# Nanobody design against the UPF0235 protein C4545_03515

The target is the UPF0235 protein C4545_03515 from Anaerolineaceae.

Target sequence: MNELHIEIKVIPNASKTELIGFMENDVLKIKVKGVPEKGKANQELIRYLEEIFNVKRGAVRIIAGETSRLKHICITGKEKSDLQKLVDRR

Starting nanobody (numbered sequentially, not by an antibody scheme): QVQLQESGGGLVQPGGSLRLSCAASGSGFIIKYMGWYRQDPGKGRELVALILDSGETYYAGSVKGRFTISRDNAKNTVYLEMSSLKPEDTAVYYCNAFIKIKGEEDEAFWGQGTQVTVSS

The predicted pose of the binder on its target:
Amino acid sequence: MNELHIEIKVIPNASKTELIGFMENDVLKIKVKGVPEKGKANQELIRYLEEIFNVKRGAVRIIAGETSRLKHICITGKEKSDLQKLVDRR
Amino acid sequence: QVQLQESGGGLVQPGGSLRLSCAASGSGFIIKYMGWYRQDPGKGRELVALILDSGETYYAGSVKGRFTISRDNAKNTVYLEMSSLKPEDTAVYYCNAFIKIKGEEDEAFWGQGTQVTVSS
Repeated sequence: MNELHIEIKVIPNASKTELIGFMENDVLKIKVKGVPEKGKANQELIRYLEEIFNVKRGAVRIIAGETSRLKHICITGKEKSDLQKLVDRR
Repeated sequence: QVQLQESGGGLVQPGGSLRLSCAASGSGFIIKYMGWYRQDPGKGRELVALILDSGETYYAGSVKGRFTISRDNAKNTVYLEMSSLKPEDTAVYYCNAFIKIKGEEDEAFWGQGTQVTVSS
């Protein structure tokens, strides 16, 4: 199975972590709970993505933008259609 | 501020080859990665290939073994060597760059696209 590559814009300091939807150019907007502290916000984003995509720990990786609100994410074992289904079900 | 220019698209017969180029121009930026996406009419863009500043590469399964991405760091240019082209490779190909701009958040930039058509 291939890898899903997603660009994600993080909105930090939300009351809860949740997928909001697509922005322009297929960028995915996600609110992340807590404070924007290095490592903690990223860990929460990764945990959330593992949960909603139902993938094993280690399947979600940040390729670029570790210290940025705009991030490029790789999810092993998923495809674009899996993402579209998640956005549609909301 | 940052501009991406694609070139090298065109019409080619099945089994043929093409080389796409994308040059990033501007100043005051560092490119974290560059790559290629493609889009069929009525669908979202899908990844074709990425190359990071480390040299690490990623390919879509449908093009693995047929396409090769490379980068000329001195020219801020990425290339996509496409071989064994199939009709299903027909799409608009977009250059993409993930860029760190001093004093600002990272930003993704896109070219305007170049058409690749594989047809007999």

All structures and binding effects described here are computational predictions, not laboratory observations.

## Step 1: E104→R and A108→S

E104→R with A108→S, both in the binder's CDR3, is a probable improvement on the starting design. A108 only grazes the target's E7 and L70, whereas serine hydrogen-bonds to E7. Position 104 makes no lasting contact as either residue. A small hydroxyl donor beside a carboxylate is the likelier source of the gain, though neither mutation is tested alone. The variant becomes the incumbent.

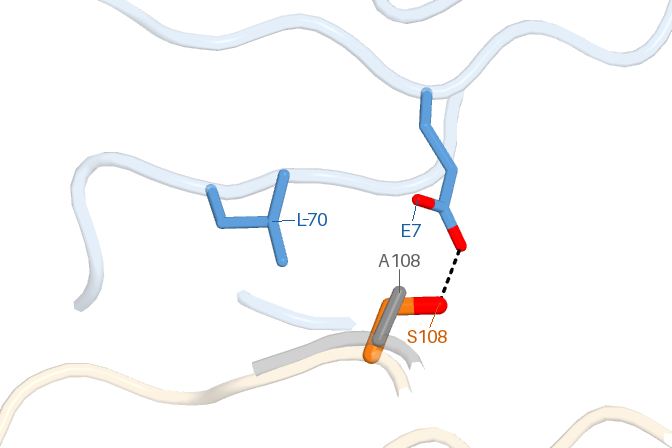
A108→S beside the target's E7 and L70, with the old side chain in gray, the new one in orange and target residues in blue. Dashes in these pictures mark polar contacts in a single prediction; a bond that most other predictions lack is treated as absent in the text.

## Step 2: Y33→F, Y58→V and E105→R

The variant with Y33→F in CDR1, Y58→V in CDR2 and E105→R in CDR3 shows a large predicted loss in affinity. It cannot be placed reliably on the target, so only the old contacts offer clues. Y33 hydrogen-bonds to the target's E7 and H72, and Y58 to R61, while E105 forms a salt bridge with R69. The mutations remove both hydroxyls and reverse that charge, but the blame cannot be apportioned. All are dropped.

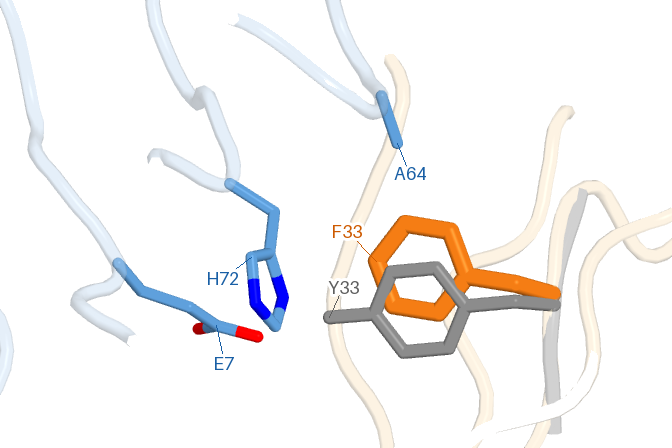
Y33→F, overlaid on the earlier design's pose, with the target's E7, A64 and H72.

## Step 3: F98→Y and E105→W

The binder bearing F98→Y and E105→W in CDR3 is predicted to engage the target far less tightly than the incumbent does. F98 lies against the target's A64, G65, L70 and K71. Tyrosine gives up K71 but adds hydrogen bonds to S68 and the L70 backbone. Tryptophan still rests on R69, but without glutamate's salt bridge or its hydrogen bonds to S68 and the R69 backbone. Those losses may outweigh the new bonds, although either mutation could be at fault. The incumbent stays.

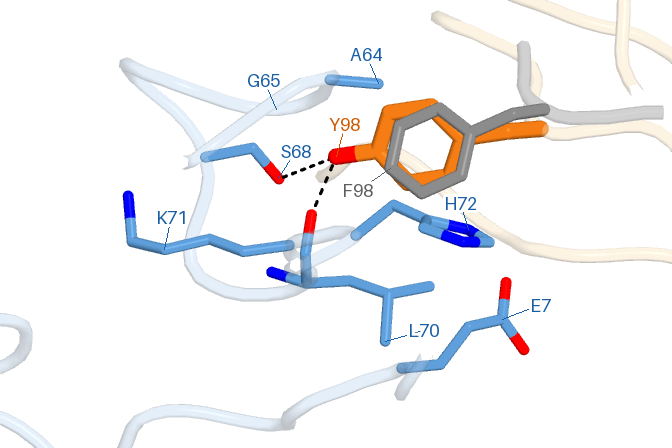
F98→Y among the target's E7, A64, G65, S68, L70, K71 and H72.

## Step 4: I99→V

As a result of I99→V, predicted affinity roughly holds. Neither side chain at this CDR3 position stays in contact with the target, and valine keeps isoleucine's branched, hydrophobic character. The incumbent retains I99.

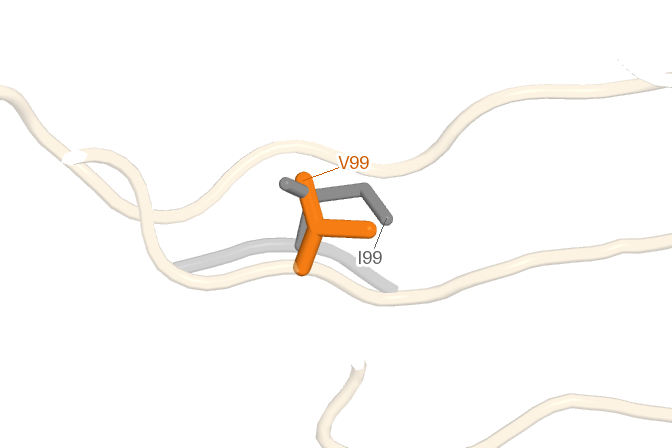
I99→V, with no target residue near enough to draw.

## Step 5: K102→V

K102→V is a probable wash. The mutation removes a positive charge from CDR3, but neither lysine nor valine touches the target consistently, which may be why it matters so little. K102 stays.

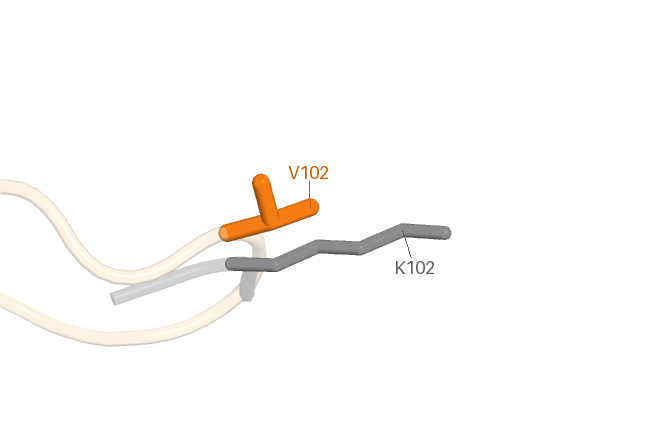
K102→V, with no target residue within drawing range.

## Step 6: D106→H

Variant D106→H, in CDR3, shows a predicted loss in affinity. D106 sits against the target's loop residue S68 and hydrogen-bonds to it through the backbone. Histidine preserves both interactions and also reaches G65, so the contacts do not explain the decline. The mutation is not kept.

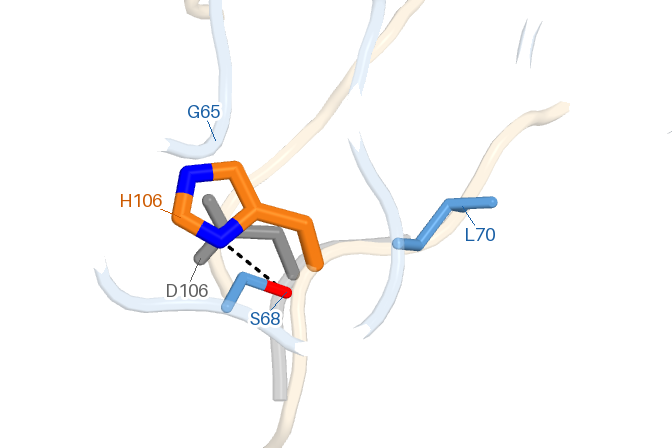
D106→H next to the target's G65, S68 and L70.

## Step 7: L52→W

The binder bearing L52→W in CDR2 is expected to engage the target much less tightly than the incumbent does. Leucine only brushes the target's I63, and with tryptophan no dependable binding pose emerges. The indole may be too large for the site: a light contact need not mean there is room to fill. L52 remains.

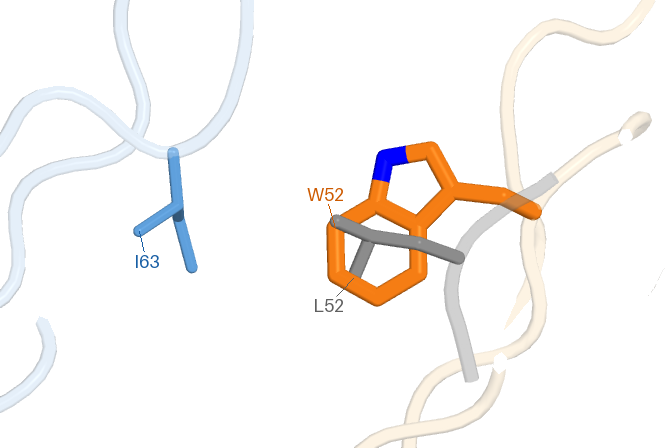
L52→W beside the target's I63.

## Step 8: F98→E

As a result of F98→E, predicted affinity falls sharply. The model finds no convincing complex. The CDR3 phenyl ring covers the target's A64, G65, L70 and K71, and glutamate would put a charge on this largely nonpolar patch, near the acidic E7. Lost packing and the cost of burying a carboxylate are plausible causes. The incumbent stands.

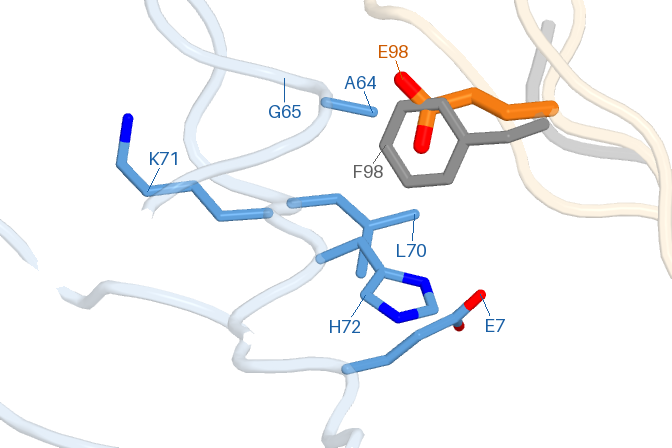
F98→E, superimposed on the earlier design's pose, with the target's E7, A64, G65, L70, K71 and H72.

## Step 9: G28→I, Y58→H and F98→M

G28→I in CDR1, Y58→H in CDR2 and F98→M in CDR3 are together a probable improvement. Histidine at 58 keeps tyrosine's contact with the target's H5 and I63, but hydrogen-bonds to E3 instead of R61. Methionine at 98 holds A64 and L70 while letting go of G65 and K71. Position 28 has no persistent contact before or after. The bond to E3 is a candidate explanation, though this step cannot separate the mutations. All three pass into the new incumbent.

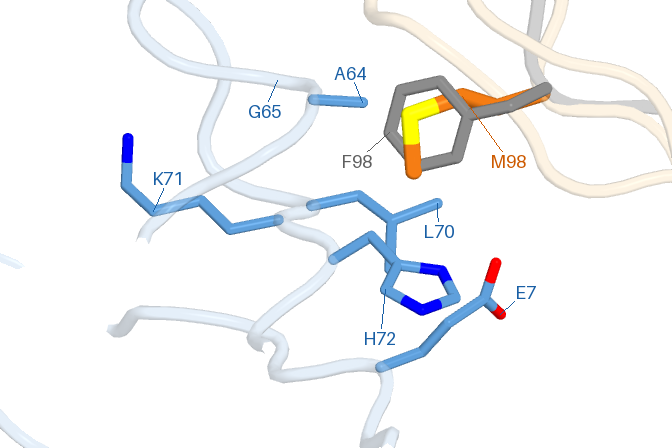
F98→M among the target's E7, A64, G65, L70, K71 and H72.

## Step 10: Y33→I

Variant Y33→I, in CDR1, shows a predicted gain in affinity. Isoleucine forfeits tyrosine's hydrogen bonds to the target's E7 and H72, stays against A64 and H72, and adds I63. Elsewhere, the binder's L50 meets H5 and its W110 meets N25, while E105 loses its salt bridge with R69. A compact aliphatic group seems to fit this stretch of strand better, and the missing hydroxyl at 33 now looks an unlikely sole cause for step 2. I33 is carried forward.

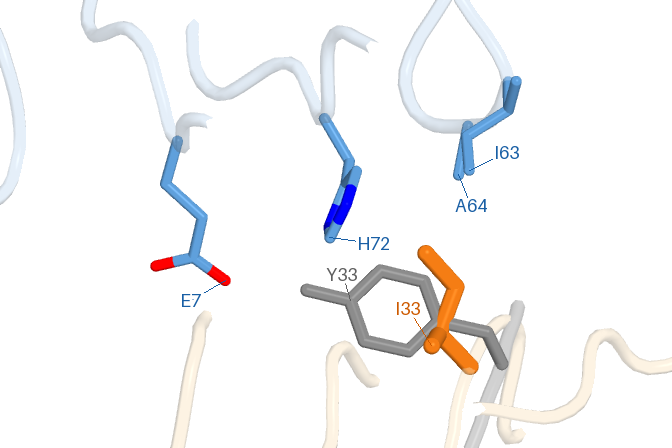
Y33→I with the target's E7, I63, A64 and H72.

## Step 11: H58→E

The binder bearing H58→E in CDR2 is modelled to engage the target far less tightly than the incumbent does. Glutamate gains a salt bridge with the target's R61 and a hydrogen bond to H5, but puts a negative charge beside E3, histidine's former partner. The binder's E56 loses its own bridge to R61, I33 leaves I63, and E105's bond to S68 gives way to one from D106. The new bridge thus appears only to replace an existing one, at the price of repulsion. H58 stays.

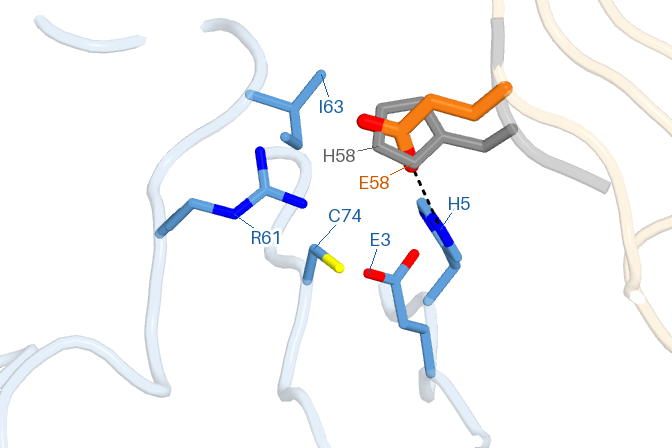
H58→E with the target's E3, H5, R61, I63 and C74.

## Step 12: E105→G and D106→R

As a result of E105→G and D106→R, computed affinity drops steeply. No trustworthy pose is found. In the incumbent, these CDR3 residues hold a target loop: E105 bonds to S68 and the R69 backbone, and D106 leans on S68. Glycine removes the bonding side chain, and arginine brings bulk and positive charge toward a loop that already carries R69. Either could be responsible, and neither is kept.

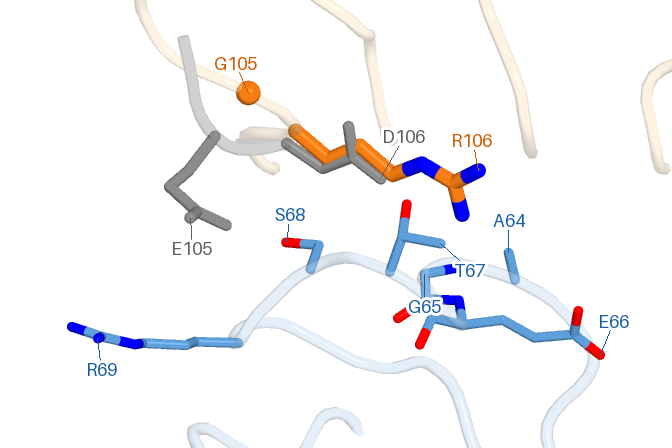
E105→G and D106→R, laid over the earlier design's pose, with the target's A64, G65, E66, T67, S68 and R69.

## Step 13: H58→Y

H58→Y, which restores the original CDR2 residue, is a probable impairment. Tyrosine lies against the target's H5 and I63 but makes no hydrogen bond to E3. The binder also loses the E56 salt bridge to R61 and the D106 backbone bond to S68. This isolated reversal suggests that histidine contributed to the gain in step 9, perhaps because it can donate to E3 while resting on H5. The incumbent keeps H58.

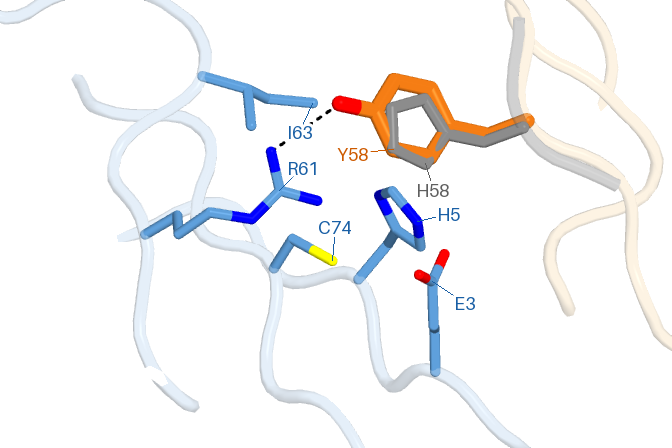
H58→Y beside the target's E3, H5, R61, I63 and C74.

## Step 14: L50→I

Variant L50→I, in CDR2, shows essentially no change in predicted affinity. Leucine rests on the target's H5, whereas isoleucine makes glancing contact with H5, I63 and H72. The site apparently accepts either shape of a medium-sized hydrophobic side chain. L50 is retained.

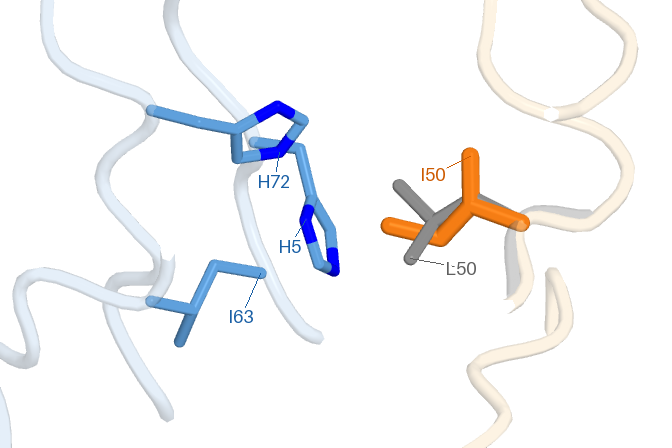
L50→I near the target's H5, I63 and H72.

## Step 15: M98→F

The binder bearing M98→F, a return to the original CDR3 residue, is predicted to engage the target more tightly than the incumbent does. Methionine by now touches the target's A64, L70, K71 and H72. Phenylalanine keeps these and adds G65, probably because a flat ring lies well over the surface that glycine leaves open. Step 9 may therefore have advanced despite its methionine. This variant becomes the incumbent.

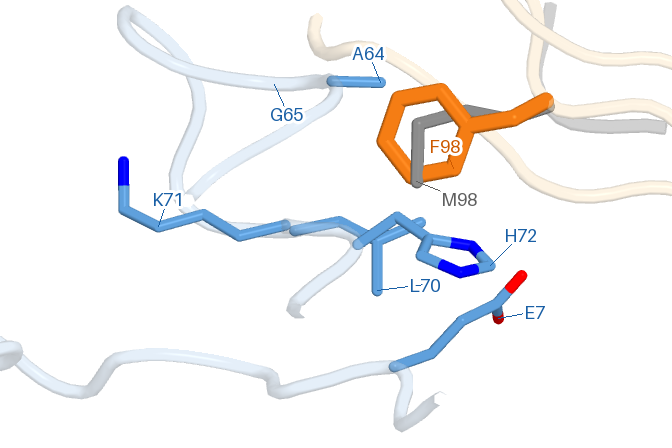
M98→F with the target's E7, A64, G65, L70, K71 and H72.

## Step 16: S108→D

As a result of S108→D in CDR3, predicted affinity decreases greatly. Serine hydrogen-bonds to the target's E7, whereas aspartate bonds to H72 and sets its carboxylate close to that of E7. The binder's H58 also slips off H5 and F98 off K71, although R45 picks up N25. As in step 11, repulsion from a target glutamate seems to outweigh a new polar contact. S108 stays.

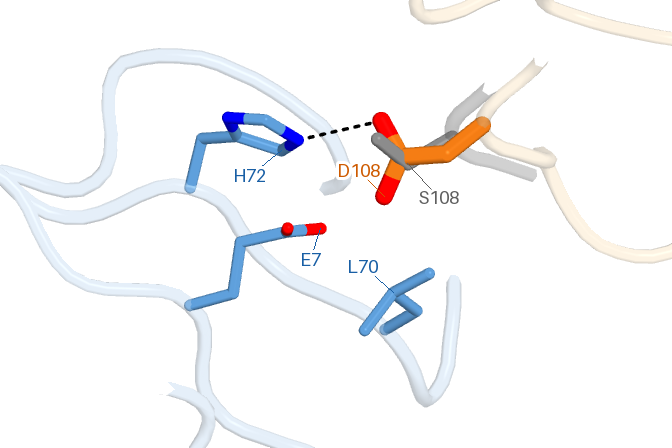
S108→D beside the target's E7, L70 and H72.

## Step 17: F98→W and S108→Q

F98→W with S108→Q, both in CDR3, is a probable impairment, and a large one. Tryptophan touches the same target residues as phenylalanine, and glutamine still bonds to E7. The differences lie elsewhere: the binder's E105 loses its hydrogen bonds to S68 and R69, merely resting on S68, D106 engages G65, and framework R45 loses its backbone bond to K80. The larger side chains may shift the binder's seating, but their effects cannot be separated. Both are discarded.

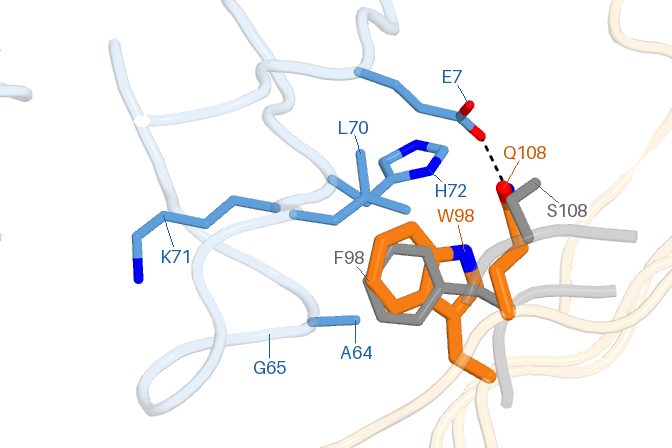
F98→W and S108→Q among the target's E7, A64, G65, L70, K71 and H72.

## Step 18: D106→G

Variant D106→G shows a computed loss in affinity. The backbone hydrogen bond to the target's S68 survives, but the packing against it goes, and glycine may loosen CDR3. Since histidine keeps that packing in step 6 and also falls short, aspartate's particular size or charge may matter as well. D106 remains.

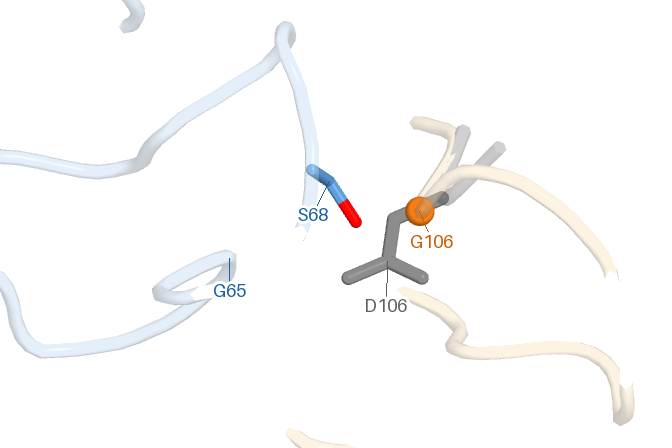
D106→G next to the target's G65 and S68.

## Step 19: L50→D, E56→R and E105→T

The binder bearing L50→D and E56→R in CDR2, with E105→T in CDR3, is predicted to engage the target far less tightly than the incumbent does. Aspartate trades nonpolar contact with the target's H5 for a hydrogen bond. Arginine turns a salt bridge with R61 into an encounter of like charges. The shorter threonine only skims S68, losing the bonds to it and to the R69 backbone. Each is a plausible contributor, and none is adopted.

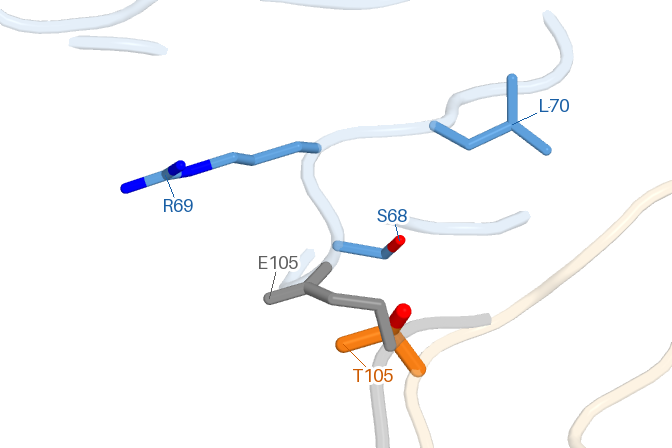
E105→T near the target's S68, R69 and L70.

## The resulting design

The best design overall comes from step 15 and carries G28→I, Y33→I, Y58→H, E104→R and A108→S. It is predicted to bind far better than the starting nanobody, with a confidently modelled interface.

Final sequence: QVQLQESGGGLVQPGGSLRLSCAASGSIFIIKIMGWYRQDPGKGRELVALILDSGETHYAGSVKGRFTISRDNAKNTVYLEMSSLKPEDTAVYYCNAFIKIKGREDESFWGQGTQVTVSS

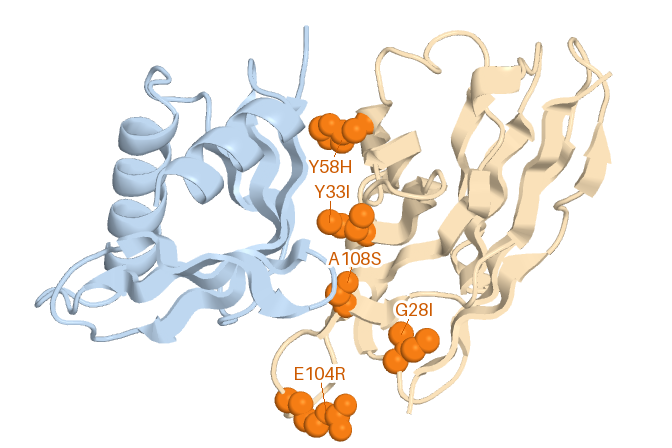
The whole final complex, with the target in pale blue, the binder in pale orange and side chains that differ from the start as orange spheres.

## What the target wants

The predictions favor a hydrophobic center of well-matched size. The binder's F98 covers the target's A64, G65, L70, K71 and H72, and outperforms methionine. Isoleucine at 33 outperforms tyrosine against I63, A64 and H72. Binder L47 and L50 rest on the target's H5, with isoleucine tolerated at 50, and L52 meets I63.

Around this center, they favor hydrogen-bond donors facing the target's glutamates: H58 for E3 and S108 for E7. Acidic binder residues belong on the other flanks, with E56 paired to the target's R61, and E105 and D106 along its S68–R69 loop. D106 beats both histidine and glycine. Every variant that replaces E105 fares much worse, though always with other mutations present. Framework R45 adds a backbone bond to the target's K80.

The predictions disfavor acids at binder positions 58, 98 and 108, and tryptophan at 52. Larger side chains at 98 and 108, and arginine at 56, 105 or 106, are suspect on the evidence of combined mutations only. Positions 99 and 102 tolerate valine without predicted benefit, and I28 and R104 are carried along with no demonstrated role at the interface.